Researcher: The target is a PaaI family thioesterase from Myxococcota.

Target sequence: MWIEDMQPKMSLFRLPYSAKLVGNPDTGVLHGGAITALLDGASGAAVFASLEEFVPIATLDLRIDYLRPAEPNRDVLARAHCYKMARNVAFTRAVAYHDDESNPIAHSVGTFMISTKTGSIK

Starting minibinder: HIKFRIKIVPDPDEMAESIYDTMVAAAGLSPEQRRELRRQLDEAAATGSVNAVMFVLRNLLRELEEEQ

Predicted starting complex, target first:
Amino acid sequence: MWIEDMQPKMSLFRLPYSAKLVGNPDTGVLHGGAITALLDGASGAAVFASLEEFVPIATLDLRIDYLRPAEPNRDVLARAHCYKMARNVAFTRAVAYHDDESNPIAHSVGTFMISTKTGSIK
Amino acid sequence: HIKFRIKIVPDPDEMAESIYDTMVAAAGLSPEQRRELRRQLDEAAATGSVNAVMFVLRNLLRELEEEQ
């Protein structure tokens, strides 16, 4: 998995197609868990890109709509946005796609815990 | 807007080396910026945390995009 962009409140990840990630060997379709990991990773990085200082973050919730299977032998991109930052929680949305974000494979909405020095979530 | 591709790996030393090589090639860093990046990546990698190394990349990207 590759990071290809990281901007304030935004990240872009790439999941290279790999036979190791195939869920259905008859079709070559990627395991749904691979798309989940991609969306979670990109979403966490978007939160990470938004932080003022280095602190631990953790996924609290990630809700994913799987719209269609990823095409065999194609990389999957994920673009994530952190659209709201509260003191201890960040909110994200992300899309997984091949070449066109308006034709997604999946999309997600997530919440992330942001640890603070004194208001700790442990 | 800098274009790059950096493989995310669990080994913080491997991650730091990949960031260094990629960003030196992609961003046109000054000799001072290269030395500071090397120092920050080495310090972060020594913590054993890939996330600490990744935060060095985040800080560099912010610095390069700021017009101040």
């Amino acid at each position: 998995m590759w990071i290809e962009d990281m901007q304030p409140k935004m990240s872009l990840f790439r999941l290279p197609y790999s036979a190791k990630l195939v869920g259905n060997p008859d079709t070559g379709v990627l395991h749904g868990g691979a798309i989940t990991a991609l969306l979670d990773g990109a979403s966490g990085a978007a939160v990470f890109a938004s932080l003022e200082e280095f602190v631990p973050i953790a996924t609290l919730d990630l809700r994913i709509d799987y719209l269609r299977p990823a095409e065999p032998n194609r990389d999957v991109l994920a673009r994530a946005h952190c659209y709201k930052m509260a003191r201890n929680v960040a909110f994200t949305r992300a899309v997984a796609y091949h070449d066109d974000e308006s034709n997604p494979i999946a999309h997600s909405v997530g919440t992330f815990m942001i640890s603070t020095k004194t208001g700790s979530i442990k | 807007h800098i274009k790059f591709r950096i493989k995310i790996v669990p080994d913080p030393d491997e991650m730091a080396e990949s960031i260094y090589d990629t960003m030196v090639a992609a961003a046109g860093l000054s000799p001072e910026q290269r030395r500071e990046l090397r120092r920050q990546l080495d310090e972060a990698a020594a913590t054993g945390s890939v996330n600490a190394v990744m935060f060095v990349l985040r800080n560099l990207l912010r610095e390069l995009e700021e017009e101040q």

Modeller: All structures and binding effects here are computed predictions, not measurements.

Researcher: The first mutant swaps I6W and K7Y into the binder. Is it predicted to bind tighter or looser than the start?

Modeller: Much looser, with no reliable placement on the target. In the starting design, binder I6 lies against target I3 and shares a backbone hydrogen bond with it, while binder K7 rests on target W2. Two bulky rings may disturb that close pairing. The start remains the baseline.

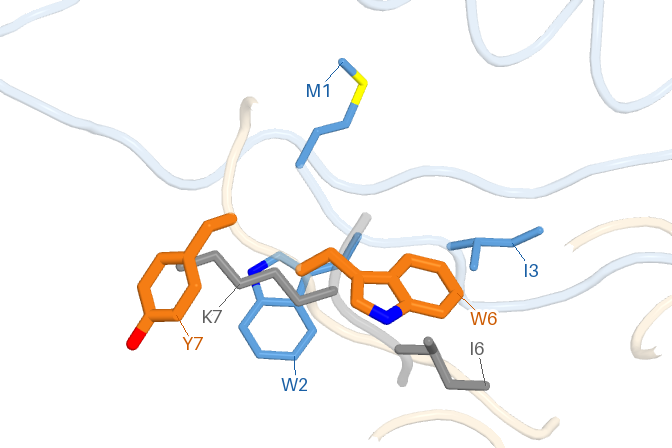
I6W and K7Y overlaid on the baseline pose near target M1, W2 and I3, with old side chains gray, new ones orange and target residues blue. Each close-up shows one of several predicted models, with close polar atoms joined by dashes; the discussion ignores those that don't recur across predictions.

Researcher: F4M with K7G: expected gain, loss or wash?

Modeller: A large predicted loss, and the binding position becomes uncertain. Binder F4 normally covers target I3, E4 and D5. Methionine lacks its flat ring, and glycine removes the side chain that meets target W2, so either swap could loosen the loop.

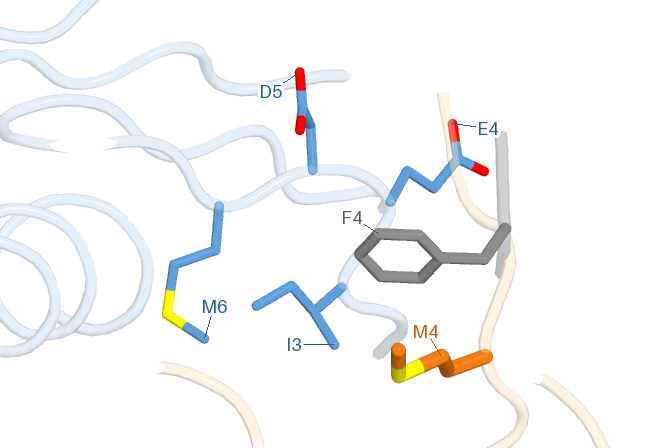
F4M overlaid on the baseline pose beside target I3, E4, D5 and M6.

Researcher: Does the prediction class R5Q plus E65D as stronger, weaker or unchanged?

Modeller: Weaker. Binder R5 touches target W2 and forms a salt bridge with target E4, though it also sits near the like charge of target R14. Glutamine keeps the W2 contact but offers E4 only a neutral hydrogen bond, which may be the cost. Binder position 65 just grazes target Q7 with either acid.

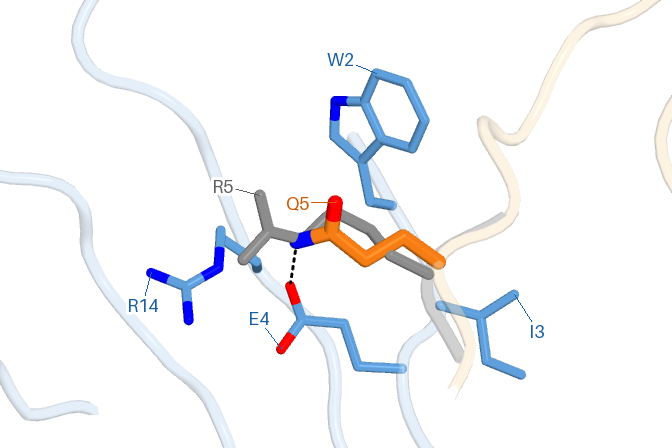
R5Q among target W2, I3, E4 and R14.

Researcher: Say we put R5T and F55Y into the binder. What change is expected?

Modeller: A steep loss in predicted binding, leaving no dependable arrangement. Threonine cannot form the salt bridge to target E4. Binder F55, on the third helix, sits against target F48, E53 and F54, where tyrosine's added hydroxyl might be hard to accommodate.

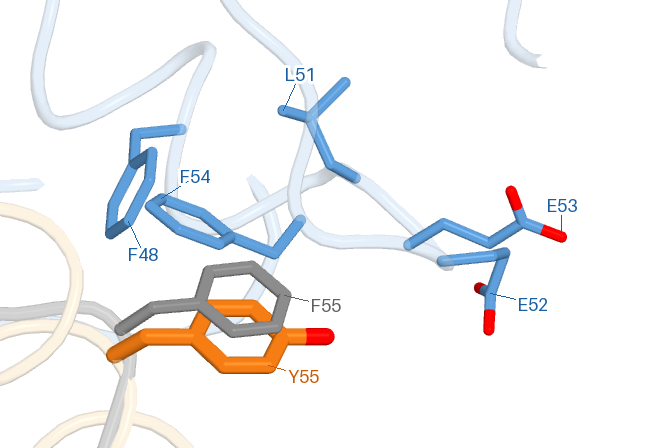
F55Y beside target F48, L51, E53 and F54.

Researcher: Is predicted binding enhanced by P31R with F55W?

Modeller: Yes, greatly, and this mutant becomes the baseline. Binder W55 keeps the contacts phenylalanine had and also reaches target L51, so a broader ring plausibly covers this largely hydrophobic patch better. Binder I8 does lose touch with target W2. Position 31, on the binder's second helix, has no lasting target contact before or after, but an indirect contribution is possible.

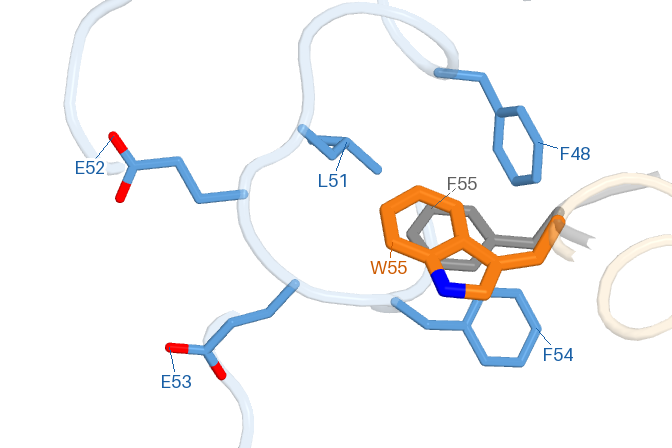
F55W beside target F48, L51, E53 and F54.

Researcher: What happens to modelled binding with K7P and R58K?

Modeller: It likely goes up, and both swaps carry forward. Binder P7 still meets target W2, and binder I8 regains its contact there, perhaps because proline stiffens the loop in a useful shape. On the binder's third helix, K58 keeps arginine's contacts with target M6 and A49 and its hydrogen bond to the L51 backbone. It gives up the bond to the A49 backbone but adds contact with target F48. Either swap could be responsible.

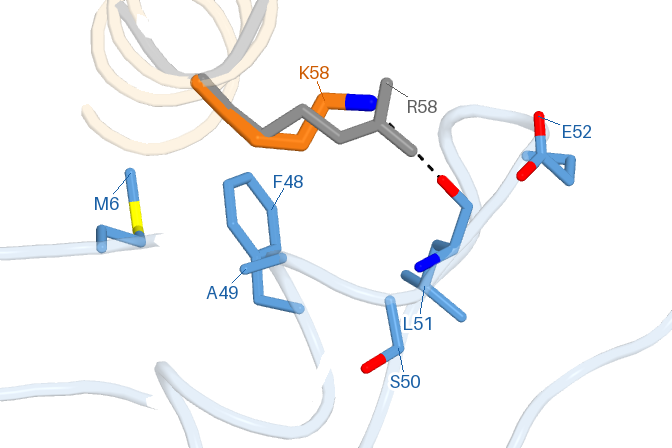
R58K among target M6, F48, A49 and L51.

Researcher: Against that baseline, is N51D with V53L predicted to be tighter or looser?

Modeller: Looser. Binder N51 touches target F54, and aspartate touches F48 as well, but a charge beside aromatic rings may be costly to shield from water. Binder position 53 stays off the target, while binder I8 slips from target W2 again.

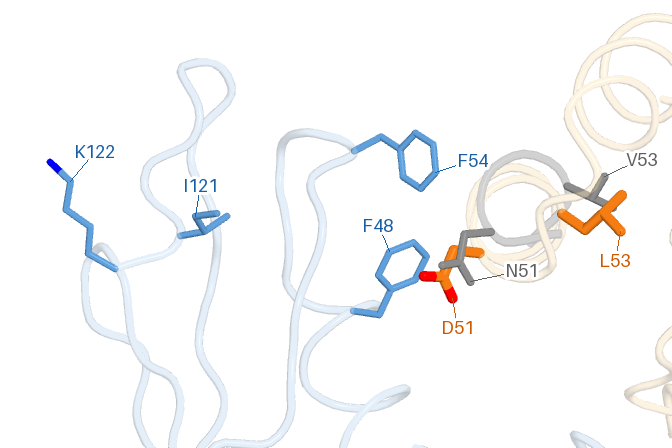
N51D and V53L with target F48, F54, I121 and K122.

Researcher: And M15F with Q40N: gain, loss or wash in the prediction?

Modeller: A heavy loss, with no credible docking. These residues sit on the binder's first and second helices, and neither has a persistent target contact in the baseline, so the contacts don't explain it.

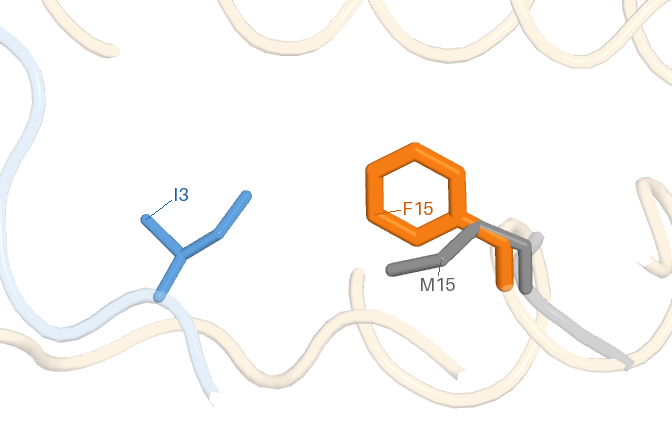
M15F overlaid on the baseline pose, with target I3.

Researcher: Where does V9Q plus W55F fall: stronger, weaker or no change?

Modeller: Far weaker by prediction, and the binder's placement is unresolved. In this baseline, binder W55 spans target F48 and the loop from L51 to F54, so shrinking the ring is a plausible cause. Binder V9 has no regular target partner, though glutamine could alter its loop.

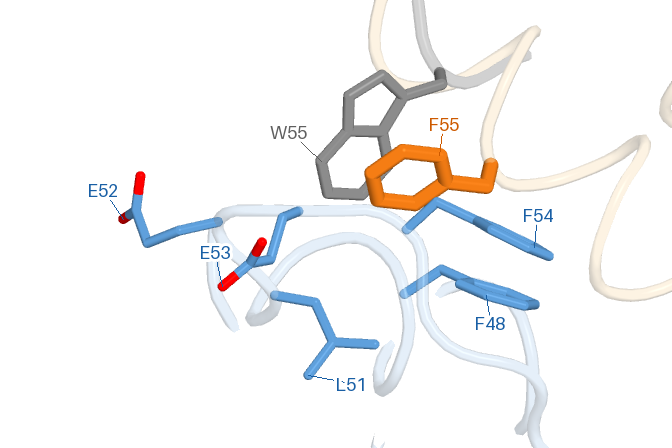
W55F beside target F48, L51, E52, E53 and F54.

Researcher: Suppose the binder takes R5V and P7V. Gain, loss or no real change?

Modeller: A large computed loss, without a trustworthy complex. Valine at binder position 5 has no charge to offer target E4. At position 7 it gives up proline's backbone constraint beside target W2. The pairing leaves each swap's share unclear.

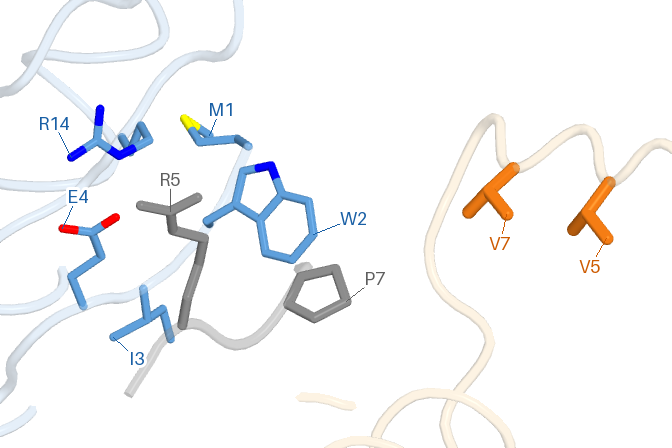
R5V and P7V overlaid on the baseline pose near target W2, E4 and R14.

Researcher: Do F4H and P7M enhance modelled binding?

Modeller: No, it is sharply diminished, and no convincing fit emerges. Binder F4 now lies along target E4 and D5, and histidine puts a smaller, more polar ring there. Methionine at position 7 is greasy enough for target W2, but leaves the backbone freer than proline does.

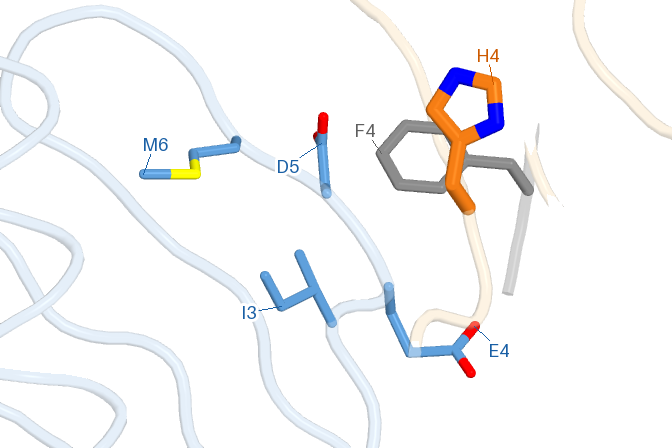
F4H beside target I3, E4, D5 and M6.

Researcher: What is binding expected to do with I6R and R62F?

Modeller: It likely drops a long way, with the binder's location left in doubt. Binder R62 hydrogen-bonds to the backbone of target A49, which phenylalanine's side chain cannot do. Binder I6 pairs with target I3 through its backbone. Arginine could do so in principle, but may suit that extended stretch less well than branched isoleucine.

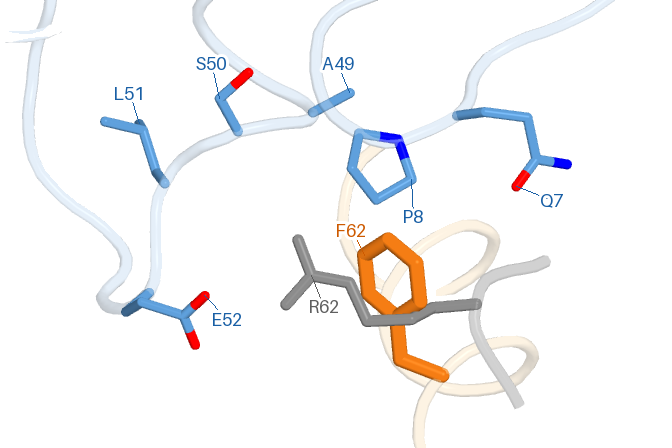
R62F overlaid on the baseline pose near target Q7, P8, A49 and L51.

Researcher: Tighter or looser for P7I with L57A?

Modeller: Much looser, the prediction says, and it settles on no reliable position. Binder L57 rests against target M6, and alanine is probably too short to keep that hydrophobic contact. The proline beside target W2 goes too, so the cause could lie in either region.

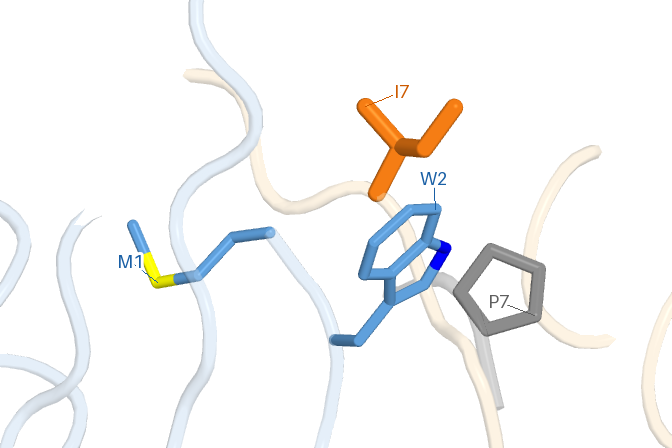
P7I beside target M1 and W2.

Researcher: N51D together with W55F: gain, loss or wash?

Modeller: A large predicted loss, though this time the contacts can be read. Binder F55 keeps target L51, E53 and F54 but loses F48 and E52, while binder D51 touches target F48 and F54. N51D had a milder outcome alongside V53L, and both mutants with W55F fare very poorly. That points toward tryptophan's coverage mattering, without isolating it.

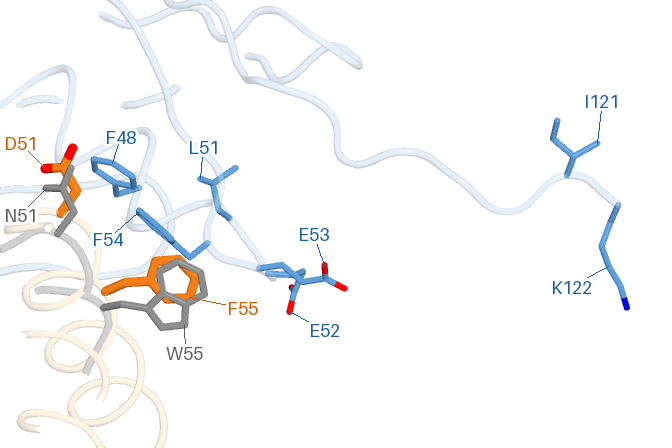
W55F and N51D with target F48, L51, E52, E53 and F54.

Researcher: Is K58R with E65R classed as stronger, weaker or the same?

Modeller: Far weaker in the model, and the binder shifts. Binder R65 engages target Q7 and hydrogen-bonds to the M6 backbone. Binder R58 retains target M6 and the L51 backbone bond, but loses F48 and A49. Binder K3 picks up target W2 and a salt bridge to E4, as binder F4 leaves target E4 and D5 and binder R5 stops lying against E4. The new contacts apparently fail to repay the lost ones. Arginine at 58 was workable in earlier baselines, so it may not be the cause alone.

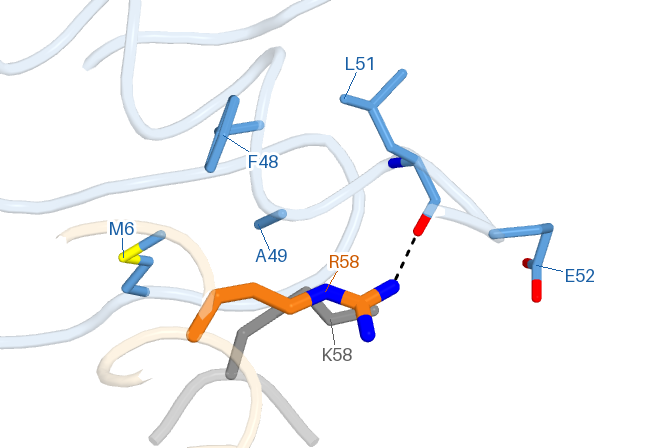
K58R among target M6, F48, A49, L51 and E52.

Researcher: If we introduce F4M and E65H, what change is predicted?

Modeller: A severe loss, with no well-defined complex. Binder E65 only brushes target Q7, whereas binder F4 has steady contact with target E4 and D5. Every mutant replacing F4 so far does very poorly, which suggests the phenyl ring matters, although each carries a second swap.

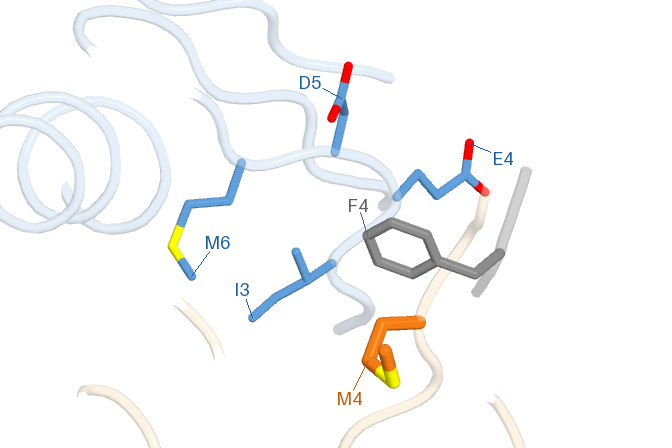
F4M overlaid on the baseline pose beside target I3, E4, D5 and M6.

Researcher: Is expected binding enhanced by K58Y and L61D?

Modeller: No, it is greatly diminished, and the binder cannot be placed with confidence. Binder K58 and L61 both contact target M6. Aspartate brings a charge to that hydrophobic side chain, and rigid tyrosine may be unable to follow lysine's path to the target L51 backbone.

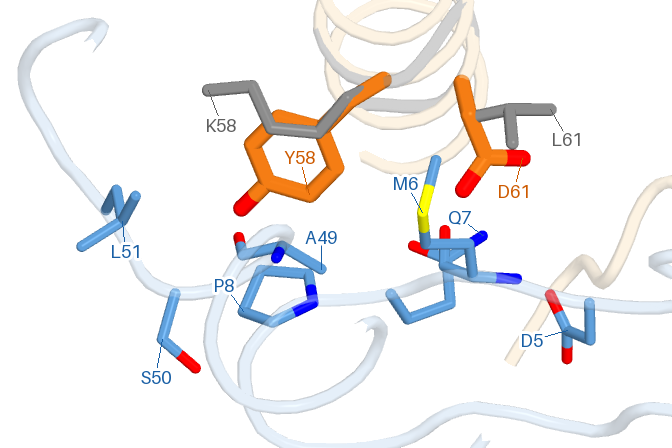
K58Y and L61D overlaid on the baseline pose near target M6, Q7, A49 and L51.

Researcher: Which design comes out best overall?

Modeller: The one carrying K7P, P31R, F55W and R58K. It is predicted to bind far better than the start, with a confidently modelled interface.

Final sequence: HIKFRIPIVPDPDEMAESIYDTMVAAAGLSREQRRELRRQLDEAAATGSVNAVMWVLKNLLRELEEEQ

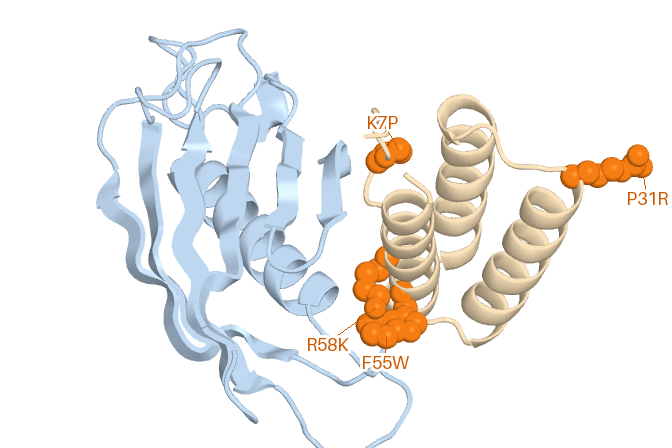
The final complex, with the target pale blue, the binder pale orange and side chains that differ from the start as orange spheres.

Researcher: What does this target want from a binder?

Modeller: The predictions favor a grip in two parts. One is an extended binder loop along the target's opening residues. It uses a phenyl ring at position 4 against target E4 and D5, a positive arginine at 5 for target E4, and proline at 7 against target W2. Isoleucines at binder positions 6 and 8 make backbone hydrogen bonds to target I3 and M1, and the latter also nestles against target W2, I3 and F13.

The other is the binder's third helix. Neutral N51 and small A52 meet target F54, hydrophobic M54 meets target I3 and F48, and a broad tryptophan at 55 covers target F48 and L51 through F54. Binder L57, L61 and the stem of K58 gather around target M6, while the positive tips of binder K58 and R62 bond to the backbone of target L51 and A49.

The predictions argue against shrinking the ring at binder position 55, removing the charge at 5, replacing the loop's F4, I6 or P7, and putting acids at 51 or 61 beside the target's hydrophobic side chains. Because every mutant combines two swaps, these preferences are inferences about single positions.